# Side-chain swaps in a nanobody against a cation-chloride cotransporter domain

The target is the prokaryotic cation-chloride cotransporter second C-terminal subdomain domain-containing protein from *Methanococcoides burtonii*.

Target sequence, possibly a single domain: MLLLTPPLSKEWEEDISRLVQKALQNRIGIVIYAAHPKSGLERHKSINLWIDDKSPEWEISMDLGNMDLAILVGYKLKRKWKASMNLITAVDDEEQKKKAVEYTQTLAELARLPNVNHFALIGSIEGIAHEAPQAALNIFNLSNEPDFELIRRMVELTGSSCLFTIDSGEENALA

Starting nanobody, numbered sequentially: DVQLQASGGGSVQAGGSLRLSCVASQNLDRFHAMGWYRQVPGSQRERVALINNGGPHYAGSVEGRFTISRDNAKNSIYLQMNNLKPEDSAVYYCRAMTQYDYWGQGTQVTVSS

Predicted starting complex, target first:
């Protein structure tokens, strides 16, 4: 696992992206820590773990796509910090809320995340950021290339430090 | 278990003001967020204003004209609506949030030209 911070300027974004691709090619997972300038007051108290859209069926599967590293990092931080944890999904409508909550409940059992809260909120991730519970840390997963505009936007919208994970393909949160 | 009662709607001319109130049956500290939403028939309900531990948040169309506030002693939130426009006409609903959503019954606001 390689721990990075976002580049200070756009000129460095290509360099960081190349470093990320090189690490992934060598089966090294990536964690990008984006600090909020006012973080620290509520440090280690609460964690939001954002769960991918699995619509329309929300079927549970041993293949978590890009979520394994985020869940593993969330698990380790929850235990180490004795933090509360919220599993959060963005959904399209009320019918999808029920499916999403059932999915995250099953996921928490399989990933051994005890005593977590489940939130399914109608809207886009950006649109629901203020409706989600406030947390000291928000954890997101990314596909295979960092989106630095998204990273900066989510720190602003959540008002919190964020972690962004990129799976190497070697991670297994359900083992 | 949670009941929300919204009030304060009515009819005003453009440029006028109204103040909406929402009283909760429980202490506001149990909710991580509360807010006001509005709906015109045939459209989706839209967020107007929200208050959470980070403070107030507003839709762009109402920023500078509307103010959300909270009074924990009265278990109430308010929406002060100034400089009202015809496009502000809607049913306004209050919302309180835990892992569950609680909605008030709504109060009609009508702004005439």
């Amino acid at each position: 696992m390689l721990l990075l911070t976002p580049p200070l300027s756009k000129e460095w974004e290509e360099d960081i992206s190349r470093l990320v691709q090189k690490a992934l090619q060598n089966r090294i997972g990536i964690v990008i820590y984006a600090a909020h300038p006012k973080s620290g007051l509520e440090r280690h108290k609460s964690i939001n773990l954002w769960i991918d859209d699995k619509s329309p069926e929300w079927e549970i599967s041993m293949d978590l796509g890009n979520m394994d590293l985020a869940i593993l990092v969330g698990y380790k931080l929850k235990r180490k910090w004795k933090a509360s944890m919220n599993l959060i999904t963005a959904v399209d409508d009320e019918e999808q809320k029920k499916k999403a909550v059932e999915y995250t409940q099953t996921l928490a059992e399989l990933a051994r995340l005890p005593n977590v809260n489940h939130f399914a909120l109608i809207g886009s991730i950006e649109g629901i950021a203020h409706e989600a519970p406030q947390a000291a840390l928000n954890i997101f997963n990314l596909s295979n290339e960092p989106d630095f505009e998204l990273i900066r936007r989510m720190v602003e919208l959540t008002g919190s430090s964020c972690l962004f994970t990129i799976d190497s393909g070697e991670e297994n949160a359900l083992a | 278990d949670v009941q929300l009662q919204a009030s304060g709607g009515g009819s005003v001319q453009a440029g006028g003001s109204l103040r909406l109130s929402c009283v909760a049956s429980q202490n506001l500290d149990r909710f991580h967020a509360m807010g006001w939403y509005r709906q015109v028939p045939g459209s989706q309900r839209e967020r107007v204003a929200l208050i959470n531990n980070g403070g107030p948040h507003y839709a762009g169309s109402v920023e500078g004209r509307f103010t959300i506030s909270r009074d924990n002693a009265k278990n109430s939130i308010y929406l002060q609506m100034n400089n009202l426009k015809p496009e502000d006409s809607a049913v306004y609903y209050c919302r309180a949030m835990t892992q569950y959503d609680y909605w008030g019954q709504g109060t009609q606001v009508t702004v005439s030209s």

All structures and binding effects described here are predicted by computation, and none is measured.

## H32W/H57D/M97L

With H32W/H57D/M97L, the binder is expected to bind far less tightly. In the starting design, H32 of CDR1 rests on target F119 and P133 and hydrogen-bonds to the backbone of target E131. H57 of CDR2 lies against target H130, and M97 of CDR3 against E131. The mutant cannot be placed reliably, and no single swap can be blamed.

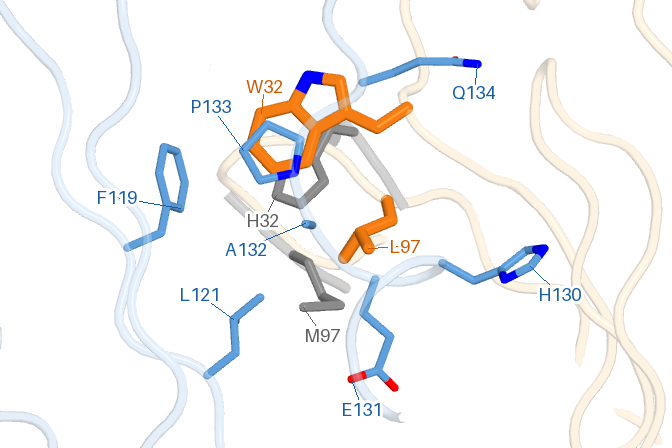
H32W and M97L near target F119, E131 and P133, with old side chains gray, new ones orange and target residues blue. Throughout, dashed lines are the polar contacts of just the one model drawn; the description keeps to bonds found in a majority of the models.

## M97I

The M97I mutant is predicted to associate with the target much less readily than the starting design. Isoleucine keeps the position hydrophobic but is shorter and branches near the backbone. In this background it may fit less easily against target E131, though there is no dependable structure to support that explanation.

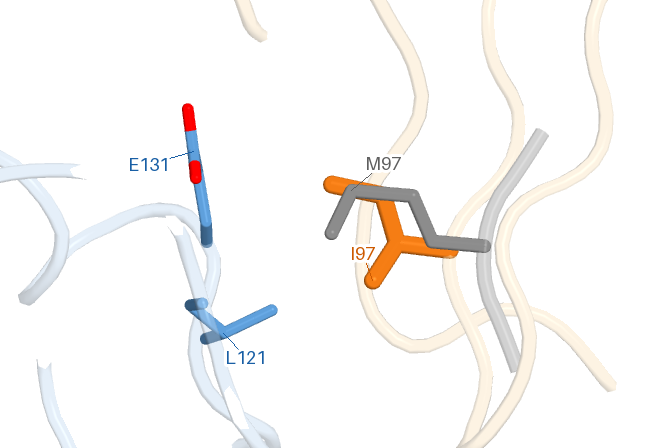
M97I beside target L121 and E131.

## T98F

The computed result for T98F is much weaker binding. T98 of CDR3 only grazes target F119. A phenylalanine could in principle pair with that ring, yet no clear binding mode emerges. The added bulk may instead disturb the loop.

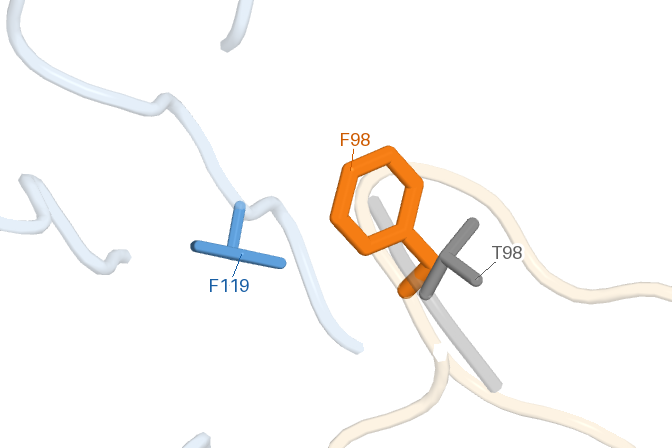
T98F beside target F119.

## N53D/H57F/Q99E

In silico, N53D/H57F/Q99E should lower affinity. In CDR2, N53 brushes target Q134 and H57 meets target H130. Q99 of CDR3 lies against target N117 and F119 and hydrogen-bonds to the backbone of target H118. The swaps add two negative charges and make a polar ring nonpolar, but the mutant's placement is too uncertain to show which matters.

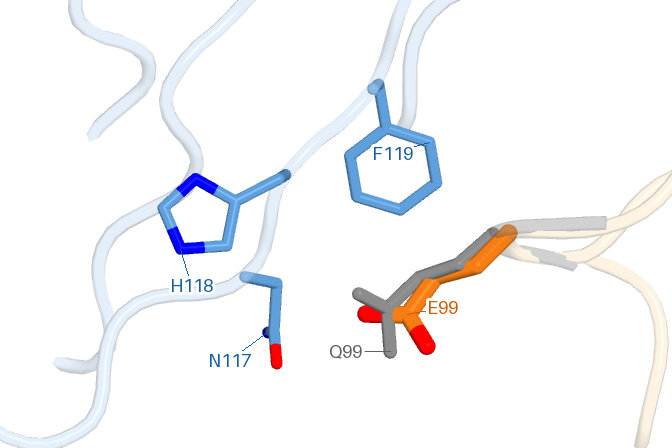
Q99E beside target N117, H118 and F119.

## H32F/H57N/Q99Y

Owing to H32F/H57N/Q99Y, the modelled complex weakens greatly. Phenylalanine lacks the hydrogen-bonding nitrogens of binder H32, asparagine offers target H130 less surface, and tyrosine puts a large ring where binder Q99 meets the target's strand. Any of these could contribute, and the new contacts are unresolved.

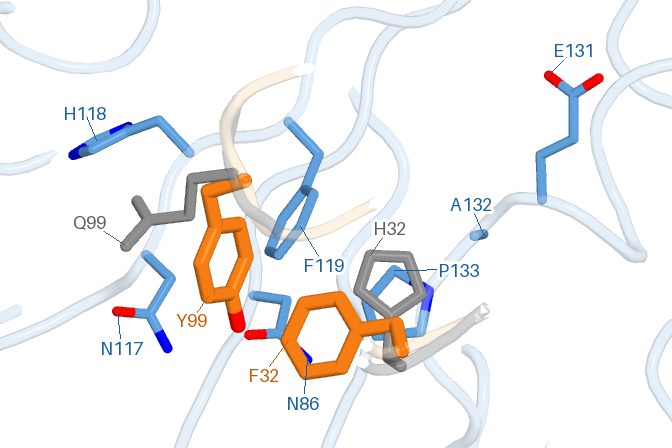
Q99Y and H32F laid onto the earlier design's pose, near target H118, F119, E131 and P133.

## L50F/N53G/R95K

For binding, L50F/N53G/R95K is predicted to be very harmful. L50 of CDR2 sits against target H130 and E131, and R95 of CDR3 forms a salt bridge with that same glutamate. Phenylalanine might crowd the site, lysine keeps the charge without arginine's forked hydrogen-bonding group, and glycine may loosen CDR2. Without a trustworthy pose, these remain possibilities.

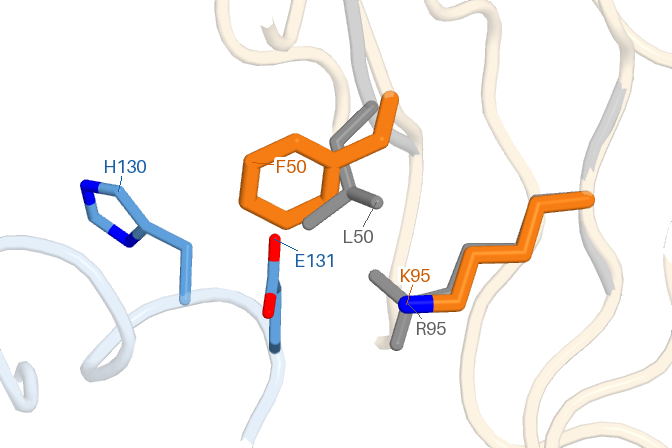
L50F and R95K laid onto the earlier design's pose, near target H130 and E131.

## M97E

With M97E, the binder is expected to hold the target far less tightly. The swap puts a carboxylate where neutral methionine touches target E131. Repulsion between the two acids is a plausible cause, although the mutant's geometry is uncertain.

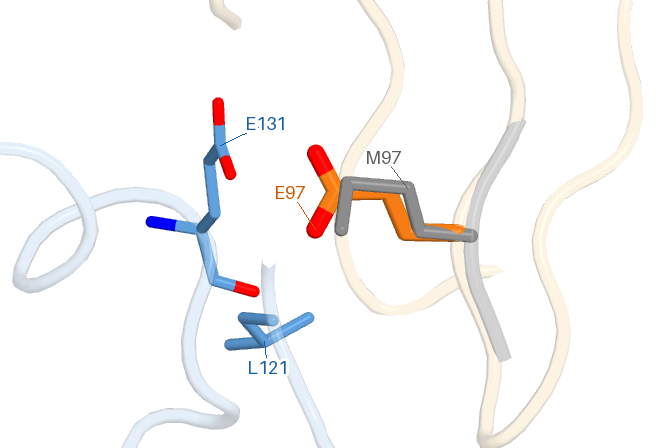
M97E laid onto the earlier design's pose, near target L121 and E131.

## H32V

The H32V mutant is modelled as associating much less readily than the starting design, and it has no well-defined pose. Valine's side chain cannot hydrogen-bond to the backbone of target E131 and probably covers less of target F119 and P133. Histidine seems to suit the site by being both flat and polar.

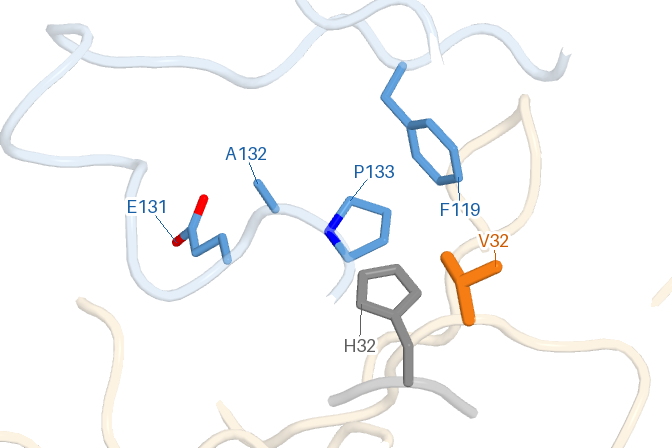
H32V near target F119, E131, A132 and P133.

## R95S

Computation gives much weaker binding for R95S. In the starting design, target E131 is held by binder R95 together with framework residues Y37 and R47. Short, neutral serine cannot replace the salt bridge, which likely explains the loss, though the mutant cannot be positioned with confidence.

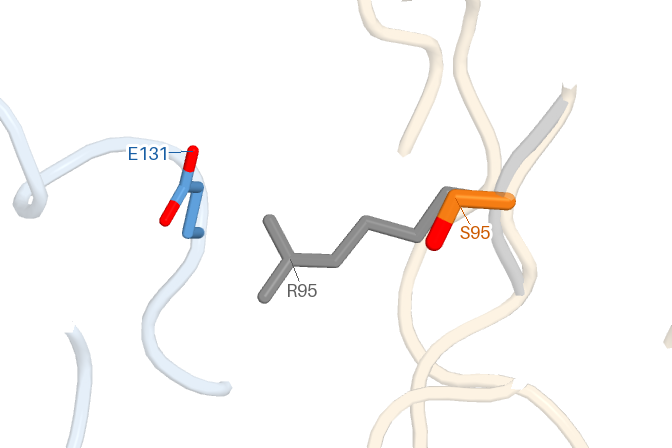
R95S laid onto the earlier design's pose, near target E131.

## H32K/N53Y/M97H

In silico, H32K/N53Y/M97H should lower affinity sharply. The binder trades its ring at position 32 for a flexible cation, gains bulk near target Q134, and offers target E131 a polar ring in place of methionine. No credible arrangement emerges to separate these effects.

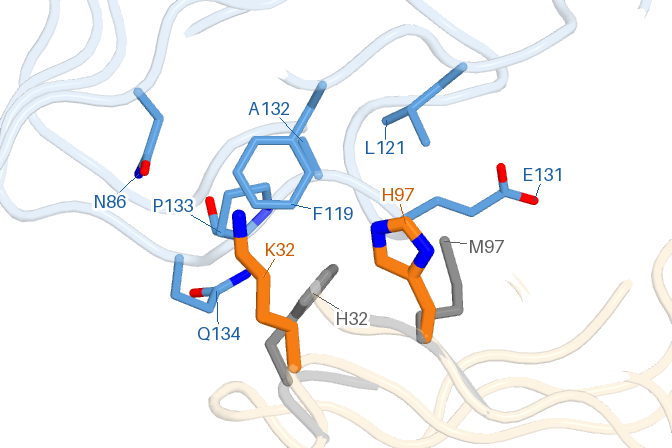
H32K and M97H laid onto the earlier design's pose, near target F119, E131 and P133.

## N53L/H57I/M97H

Owing to N53L/H57I/M97H, the predicted complex becomes far weaker. Two polar CDR2 residues, facing target Q134 and H130, turn aliphatic, and histidine again replaces the methionine beside target E131. The new contacts are unknown, and M97H cannot be judged apart from its companions.

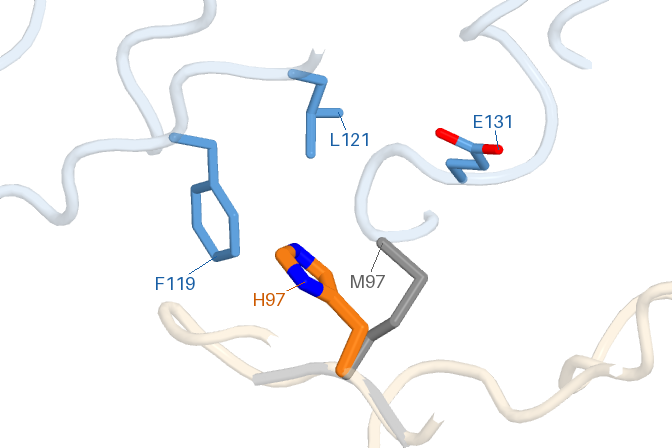
M97H laid onto the earlier design's pose, near target F119, L121 and E131.

## D101V

For binding, D101V is computed to be severely detrimental. D101 of CDR3 forms a salt bridge with target K97 but also lies near the like charge of target E94. Valine removes attraction and repulsion alike, so the salt bridge appears to matter more, although the mutant's pose is unsettled. The starting design remains the best design so far.

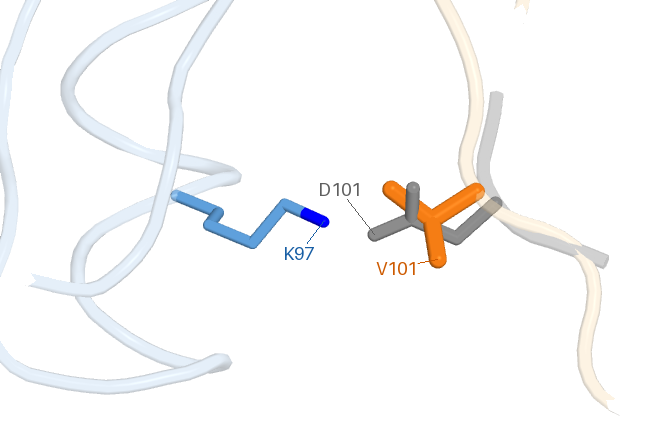
D101V laid onto the earlier design's pose, near target K97.

## Y100D

With Y100D, the binder is expected to bind far more tightly. Neither tyrosine nor aspartate at this CDR3 position touches the target consistently, so contacts do not explain the gain. A small acidic residue might favor a suitable loop shape or improve the local balance of charge. The swap is carried forward in the new best design so far.

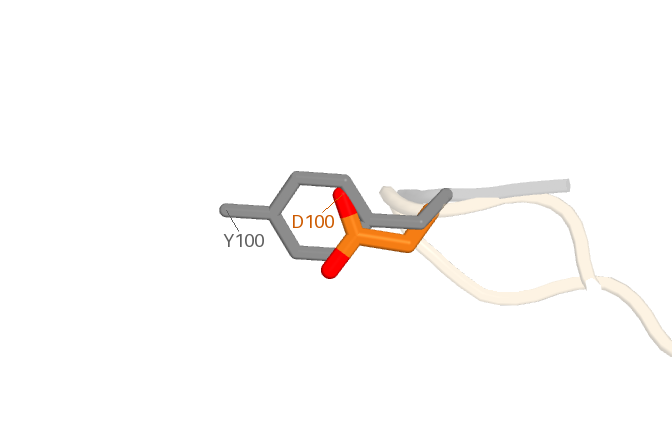
Y100D, with no target residue near enough to be drawn.

## N53E/M97I/T98G

The mutant adding N53E/M97I/T98G is predicted to associate more readily than the design with Y100D alone. Binder E53 now rests against target Q134, which the shorter asparagine only skims. Binder I97 keeps the contact with target E131, and G98, like threonine, hardly reaches target F119. Elsewhere, binder R95 is no longer close to the like charge of target K97, while binder Q99 loses its contact with target N117.

No single swap can take the credit. M97I, very unfavorable alone, is accommodated here, perhaps because G98 or D100 lets CDR3 adjust around it. All three swaps join Y100D in the best design so far.

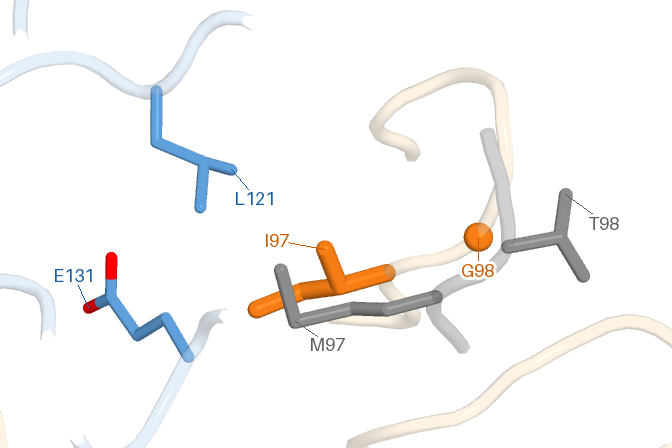
M97I and T98G near target L121 and E131.

## L50N/N52F/I97Y

For L50N/N52F/I97Y, computed binding is much weaker than for the best design so far. Binder N50 gives up leucine's packing against target H130 and E131 and hydrogen-bonds to the H130 backbone. Binder F52 loses asparagine's bond to that backbone and its contact with target Q134, lying instead across target E131, A132 and P133. Binder Y97 still meets E131, now also bonding to its backbone and reaching target L121.

The whole binder shifts. Its H32 gains a hydrogen bond and packing with target N117, and its A33 meets target F119. However, H32 leaves target P133 and the E131 backbone, and binder R47 loses its bond to the backbone of target G127. The new contacts apparently do not repay the old, and the swaps are dropped.

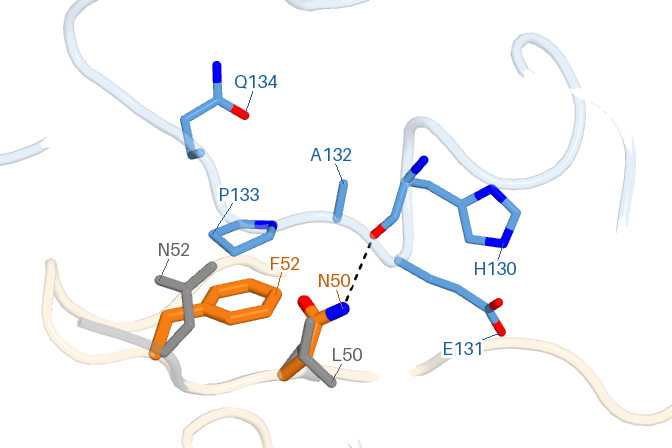
N52F and L50N near target H130 through Q134, with the old binder laid onto the new pose.

## R95K/I97Y/G98E

In silico, R95K/I97Y/G98E should reduce affinity greatly. Binder K95 makes no lasting target contact, so this position's salt bridge to target E131 disappears even though the charge is retained. Binder Y97 still lies against E131, and E98 only brushes target F119. Extra packing of binder R47 on E131 and binder Q99 on target N117 does not compensate. The missing bridge is a likely cause, consistent with R95S, but the other swaps may contribute. None is kept.

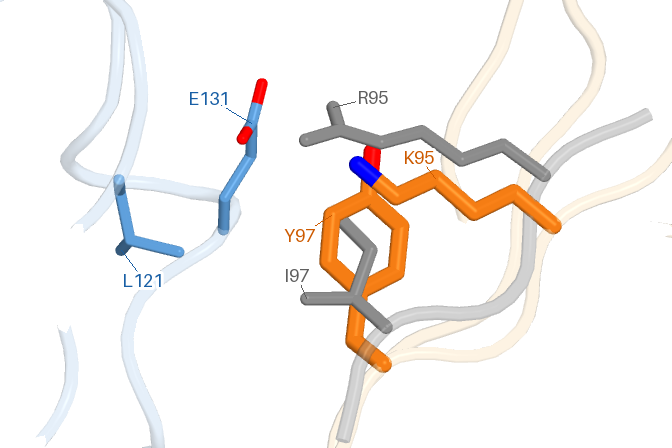
I97Y and R95K near target L121 and E131.

## N53E/M97I/T98G/Y100D and what the target wants

The best design overall carries N53E/M97I/T98G/Y100D. It has a confidently modelled interface and is predicted to bind far more tightly than the starting nanobody.

Its sequence: DVQLQASGGGSVQAGGSLRLSCVASQNLDRFHAMGWYRQVPGSQRERVALINEGGPHYAGSVEGRFTISRDNAKNSIYLQMNNLKPEDSAVYYCRAIGQDDYWGQGTQVTVSS

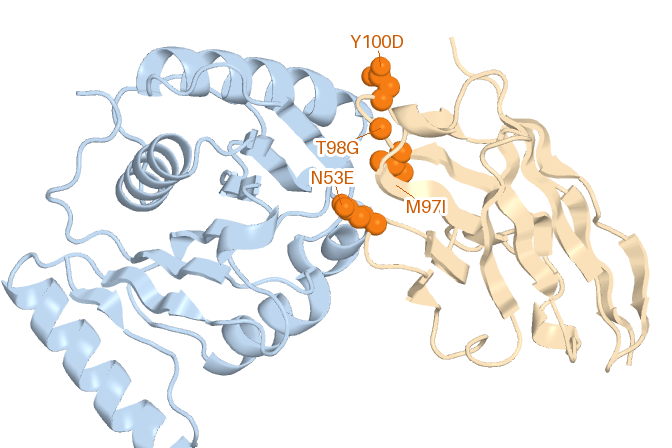
The whole final complex, with the target pale blue, the binder pale orange and the side chains that differ from the start as orange spheres.

The predictions favor a binder that surrounds target E131, with salt bridges from R47 and R95, a hydrogen bond from Y37, and nonpolar packing from L50 and position 97. Methionine or isoleucine can fill that last role, depending on the surrounding sequence. They also favor histidine at binder position 32, combining packing with a backbone hydrogen bond, and an acid at 101 opposite target K97. Single swaps support the roles of positions 32, 95, 97 and 101, while the others are read from the modelled structure.

Around this core, the favored binder keeps polar N52 and Q99 bonded to the target backbone, H57 against target H130, and E53 against target Q134. It has glycine at 98 and aspartate at 100, the latter giving the largest predicted gain without any steady contact.

The predictions argue against shortening binder R95, placing an acid at 97 or a bulky ring at 98, putting valine at 32 or 101, and adding contacts at the cost of displacing the binder.